The target was a helix-turn-helix domain-containing protein from Phascolarctobacterium.

Target sequence: MRLAEYVYNYRKEHGLSMQAFGDMCGLSRAYISILEKGINPTTGKPFVPAIETLKKIADATNSDIDTLLKIIDGTEHVKLNVTPTLSPTAEPLTHHELQHIKKYRQLDADGRERVDAMLDIEFAQIQRKNDDAQKEEVSCVG

Starting antibody Fv, with heavy (HC) and light (LC) chains each numbered sequentially: VH: QITLKESGPTLVKPTQTLTLTCTFSGFSLATSDDGVSWIRQPPGKALEWLASIYMEDEKEYNPSLKSRLTVTKDTSKNQVVLTMTNMDPVDTATYYCARLEDDNLRYWGQGTLVTVSS VL: DIQMTQSPSSLSTSVGDRVTITCRASQDIYFHLAWYQQKPGKAPKLLIYDATHLQSGVASRFSGSGSGTDFTFTISSLQPEDVATYFCQQRSLLPSTFGQGTKLEIK

Structure prediction before any mutation:
């Protein structure tokens, strides 16, 4: 099933206008219209929705992103890495970081689980340090 | 009952600006599904979409004519106004306004023939 | 712009005959196609929207089918009042564009 068909069918089944459905998703009427048309109006090419858009649609239709992707699988191309992530896309990975990723990918499930647990422990400690520093910063501004 | 009617000049000289008014009843541009489009049809030729306007001042223009077109609305008067600058004899056509219902041109005015001639 | 090519350009047939008109889009427009009837000196009348849906108040002898690039409009049994020009419209890409029309006449 195409995403365009999914959106159209849901909207019609529930008696929703494009504006009303857009309000539910946090998307404009114009964007809903483009989703149902399936064509980027500027380029004339198939419209490729962002993953964040799919999340908004899934939430608005009482579903989740994984379920929605299964429904539209094989008929849609989705931009997975173009929309707003706090991804370091402007900051390339260092050689050291690349080596860590290569080693991580070679681990078995038990090895990955142990590394993830250690990373979580260390990350939580850093988060506490950052939270404490931020509290002191607010105090000093006063 | 939904009705639309186009009004404005029927004869315009080249280079002049055309102003057409669509007056409608039976619906309001205050609702989310009520849009109005302008479409023209040169004598014996295919229809050509010009512009659309929606409740939240969303507007769409035919890209080939965008520099010459302005569409505006007055919801208190149930009117939509089309302005087209620098008219030329090739712009001679019957001009229609029509109500969009979920992107479908469901209800049409009778049309008004505008002749562009010296 | 998306070009809409209709076939045939004109058709003459008898009352009661089945009429078939085709419309081909220059690129994929999925289901975003409408069919209109226009009689001389009159505004177009919407018959079929979203490729296959009959507009309310339109006779059931009219139907539409197809998706993607190839679409068909059918009158199951031609009536005298169906003499008109019929044309398609795509609503996927700006500008929305129309076919050149098919003139339908009765022998």

All structures and binding outcomes here were predicted by computer rather than measured.

## Design 1: LC D28->V

In simulations of the complex, the LC D28->V variant was predicted to bind about as favorably as the starting design, which remained the running best. In CDR-L1, aspartate had formed a salt bridge with target R2, whereas valine only grazed target I39. LC Y30 shifted its packing from target A4 to I39, and two nearby hydrogen bonds disappeared. The salt bridge therefore seemed dispensable.

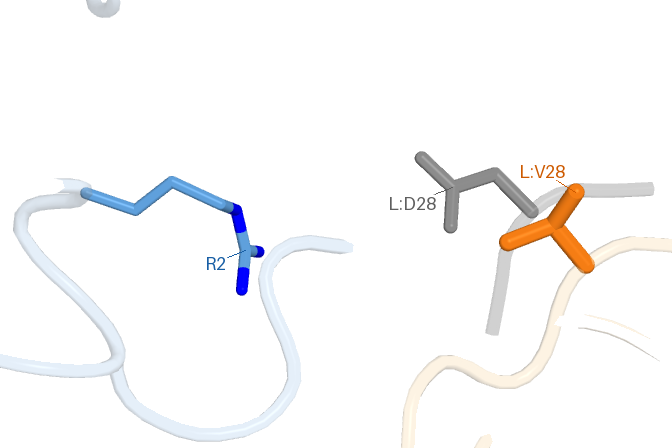
LC D28->V beside target R2, with the old side chain in gray, the new one in orange and the target in blue. Each close-up shows one of several predicted models, with close polar atoms joined by dashes; some don't hold up in repeat predictions, and the text doesn't count them.

## Design 2: HC Y54->E

The binder bearing HC Y54->E was predicted to engage the target about as tightly as the running best, so tyrosine stayed. Glutamate preserved this CDR-H2 position's packing against target R29 and added a salt bridge to it. Meanwhile, HC D102 gained contacts with target S17 and M18 but lost its bridge to K12. These changes may have offset one another.

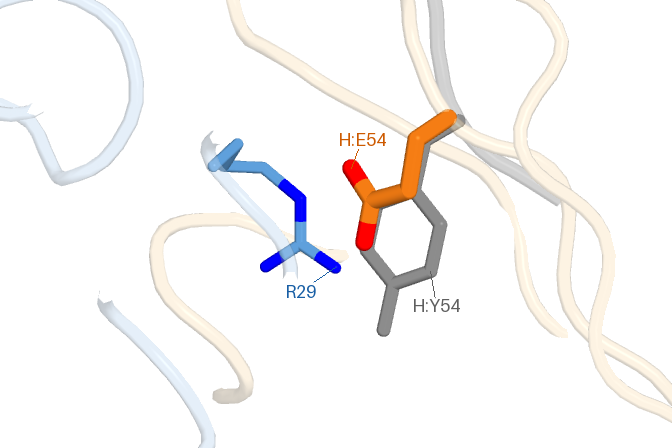
HC Y54->E beside target R29.

## Design 3: HC S32->T

HC S32->T left the binder's predicted potency roughly level with the running best and was not kept. Serine at this CDR-H1 position had made no lasting contact with the target. Threonine, one methyl group larger, rested against target Q19, but that addition apparently counted for little.

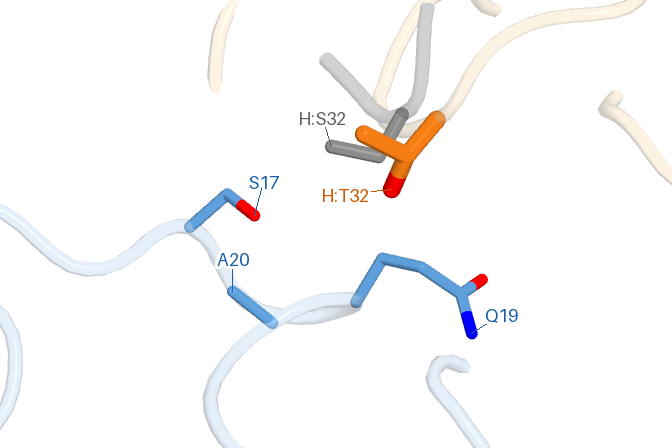
HC S32->T with target S17, Q19 and A20.

## Design 4: LC S92->Y

LC S92->Y amounted to an upgrade in predicted binding and gave a new running best. In CDR-L3, serine had scarcely reached target K37 and I39, while tyrosine lay against both. Covering isoleucine and the hydrocarbon stem of lysine plausibly outweighed the losses elsewhere: packing with target A4 and hydrogen bonds to the backbones of target E36 and G44.

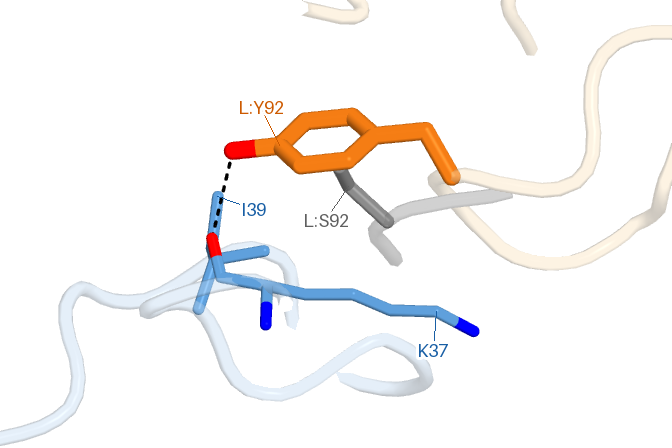
LC S92->Y with target K37 and I39.

## Design 5: LC Y92->W

Once the binder acquired LC Y92->W, the modelled complex was less stable than that of the running best, and tyrosine was retained. Tryptophan still covered target K37 and I39, and its backbone added a hydrogen bond to K37, but LC Y30 lost its packing against target R2. The larger ring may have disturbed its neighbors, though the contacts offered no clear explanation.

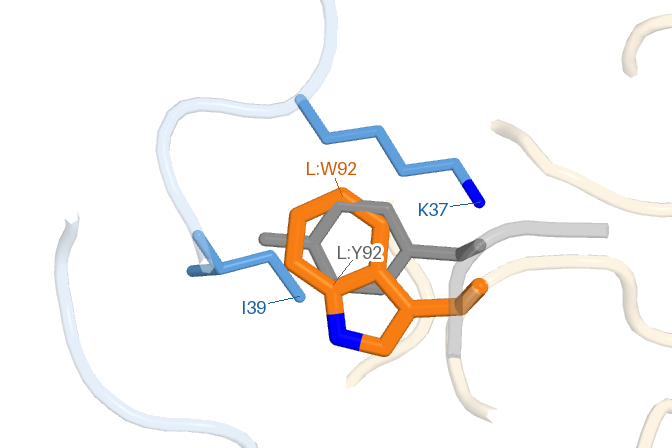
LC Y92->W with target K37 and I39.

## Design 6: HC Y54->D

When HC Y54->D was introduced into the running best, predicted binding improved, and the substitution was carried forward. Aspartate kept tyrosine's packing against target R29 and added a salt bridge. Nearby HC E56 gained hydrogen bonds to target Q19 and the R29 backbone, plus packing against S28. HC E58 and HC D102 lost their bridges to target R29 and K12, respectively.

Glutamate had also bridged to target R29, without benefit, so charge alone was an unlikely explanation. The shorter aspartate may have let the loop settle closer, although the two acids were tested with different residues at LC 92.

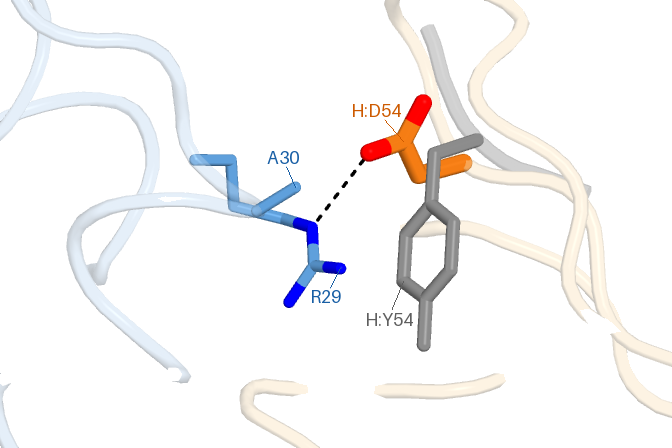
HC Y54->D with target R29 and A30, the old binder superimposed on the new pose.

## Design 7: HC M55->S/LC F31->R

In simulations, the HC M55->S/LC F31->R variant was predicted to bind more favorably than the running best and replaced it. In CDR-H2, serine exchanged methionine's packing against target Q19 for a hydrogen bond. In CDR-L1, arginine preserved phenylalanine's contact with target Y8 and added salt bridges to E5 and E36, though it also approached the positively charged R2. HC D103 lost a bridge to target K37. Both new side chains suited their polar partners, but neither was tested alone, so neither could be given the credit.

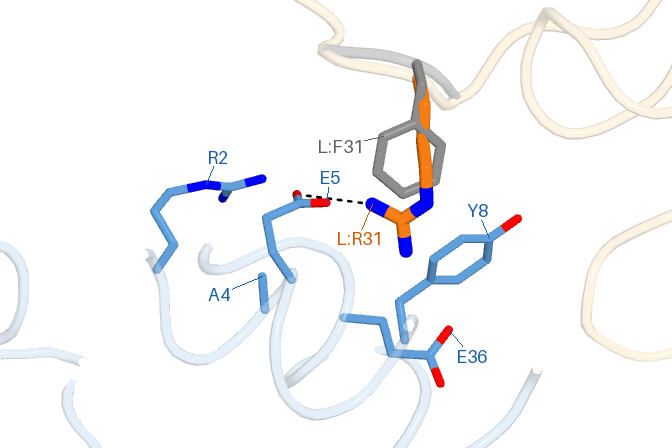
LC F31->R with target R2, A4, E5, Y8 and E36.

## Design 8: LC L93->M

The binder bearing LC L93->M engaged the modelled target about as tightly as the running best did, and leucine stayed. In CDR-L3, leucine had nestled against target loop residues I39 and P41. Methionine kept I39 and traded P41 for G44, apparently an even exchange between hydrophobic side chains.

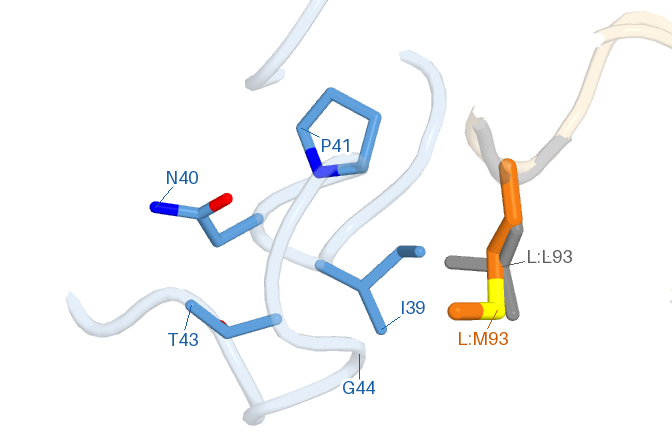
LC L93->M with target I39, N40, P41, T43 and G44.

## Design 9: LC Y92->E

LC Y92->E rendered the binder, by prediction, about as potent as the running best, and was set aside. Like tyrosine, glutamate leaned on target K37 and I39, but despite its charge it formed no salt bridge with the lysine. LC Y30 gained a hydrogen bond to target E5, while LC R31 and LC H32 lost their polar links to target E36. An aromatic ring seemed unnecessary here.

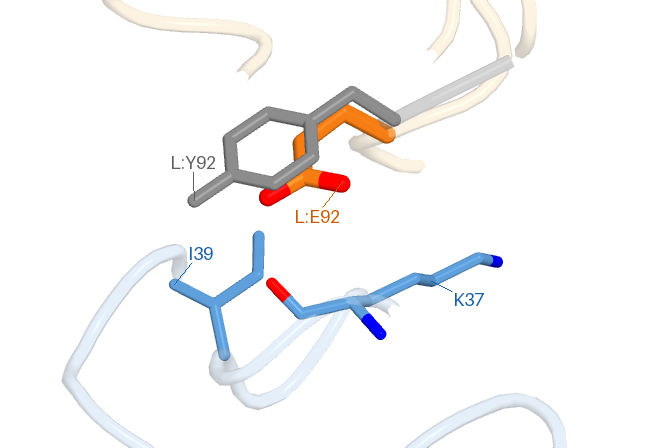
LC Y92->E with target K37 and I39.

## Design 10: LC Y92->I

LC Y92->I was best thought of as a neutral substitution for predicted binding, and the running best stood. Isoleucine took over tyrosine's contacts with target K37 and I39, with no changes elsewhere. Together, the variants suggested that this position needed more reach than serine offered but less bulk than tryptophan brought.

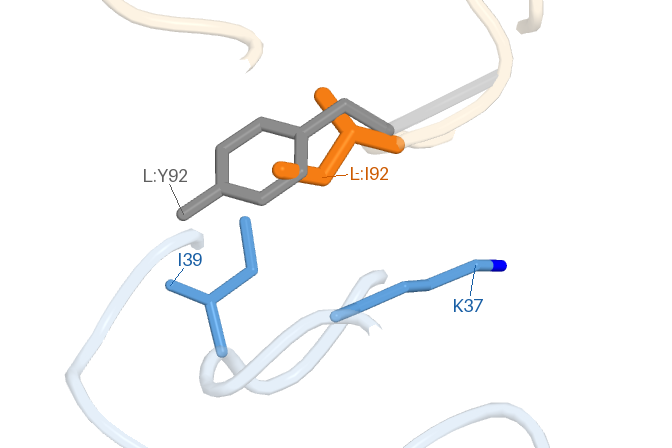
LC Y92->I with target K37 and I39, the old binder superimposed on the new pose.

## Design 11: HC E58->Y

With HC E58->Y in the binder, the computed complex was about as stable as before, so the running best kept glutamate. Either side chain at this CDR-H2 position rested on target A30, and the glutamate had already lost its bridge to target R29, perhaps making its charge expendable. HC S55 and HC E56 each gave up a contact with target Q19 at no evident net cost.

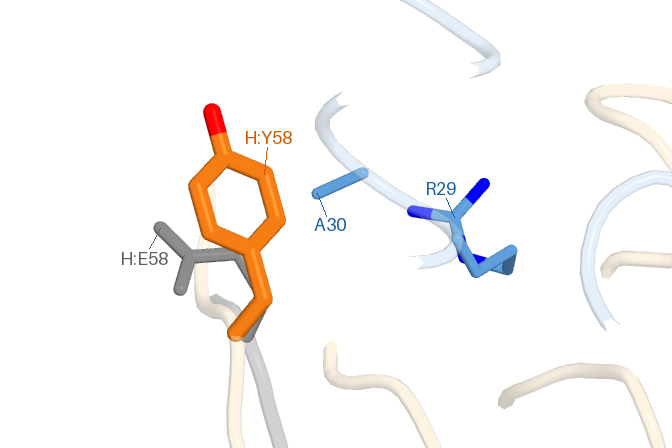
HC E58->Y with target R29 and A30.

## Design 12: LC L93->P

When LC L93->P was introduced into the running best, predicted binding was greatly weakened, and the substitution was dropped. Proline touched target G44 in place of leucine's partners, I39 and P41. The binder shifted, gaining contacts with target K37 while CDR-H2 lost packing against target R29 and hydrogen bonds to Q19. Methionine had given up target P41 harmlessly, so the likelier causes were the loss of I39 or proline's constraint on the CDR-L3 backbone.

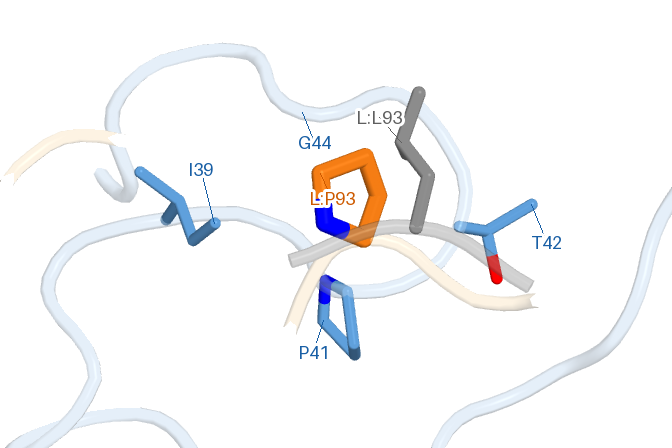
LC L93->P with target I39, P41, T42 and G44, the old binder superimposed on the new pose.

## Design 13: HC D54->T/HC D103->G

In simulations, the HC D54->T/HC D103->G variant was predicted to bind far less favorably than the running best and was discarded. Both aspartates had formed salt bridges with target R29, and HC D103, in CDR-H3, had also packed against target M18 and hydrogen-bonded to S33. Threonine merely brushed target R29 and V141, and glycine hardly reached M18. The binder moved, losing hydrogen bonds to target S17 and Q19 while gaining contacts with K12 and Y8. Stripping R29 of both acidic partners was a plausible cause, though the share of each substitution remained unknown.

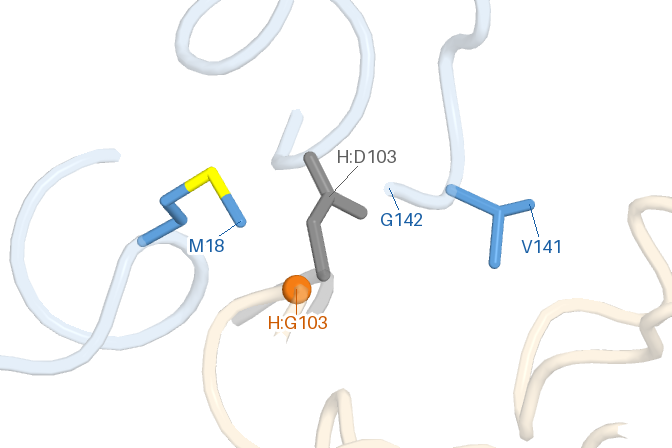
HC D103->G with target M18, V141 and G142, the old binder superimposed on the new pose.

## Design 14: LC H32->F

The binder bearing LC H32->F was expected to hold the target about as tightly as the running best, so histidine remained. Phenylalanine kept this CDR-L1 position's packing against target K37, but its ring could not reproduce histidine's hydrogen bond to the E36 backbone. LC Y30 lost packing with target R2, LC R31 lost its bridge to target E36, and LC R91 neared the like charge of target K37. The contacts did not explain why these changes were tolerated.

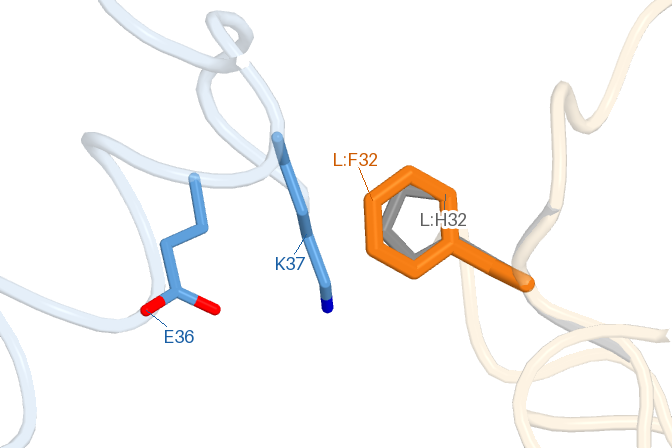
LC H32->F with target E36 and K37.

## The overall best and what the predictions favored

Design 7 was the overall best, carrying HC Y54->D/HC M55->S/LC F31->R/LC S92->Y. It was predicted to bind far better than the starting design, with a confidently modelled interface.

Final sequence: VH: QITLKESGPTLVKPTQTLTLTCTFSGFSLATSDDGVSWIRQPPGKALEWLASIDSEDEKEYNPSLKSRLTVTKDTSKNQVVLTMTNMDPVDTATYYCARLEDDNLRYWGQGTLVTVSS VL: DIQMTQSPSSLSTSVGDRVTITCRASQDIYRHLAWYQQKPGKAPKLLIYDATHLQSGVASRFSGSGSGTDFTFTISSLQPEDVATYFCQQRYLLPSTFGQGTKLEIK

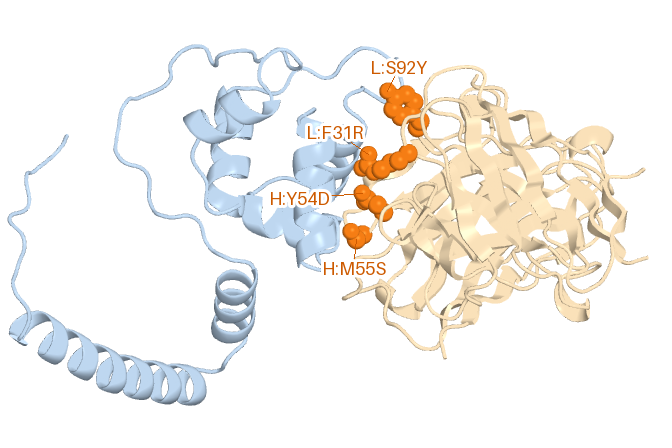
The final complex, with the target in pale blue, the binder in pale orange and side chains that differ from the start as orange spheres.

On the heavy chain, the predictions favored short acidic side chains around target R29, supplied by HC D54 and HC D103. Polar neighbors surrounded them: HC S55 and HC E56 hydrogen-bonded to target Q19, HC D33 to target S17, and HC D102 bridged to target R11.

On the light chain, they favored a side chain at LC 92 large enough to cover target K37 and I39, with tyrosine, isoleucine and glutamate comparable, and leucine or methionine at LC 93 against target I39. Arginine at LC 31, facing target E5 and E36, was favored in combination with HC S55.

The predictions argued against tryptophan at LC 92 and, much more strongly, against proline at LC 93 or removing both aspartates that held target R29.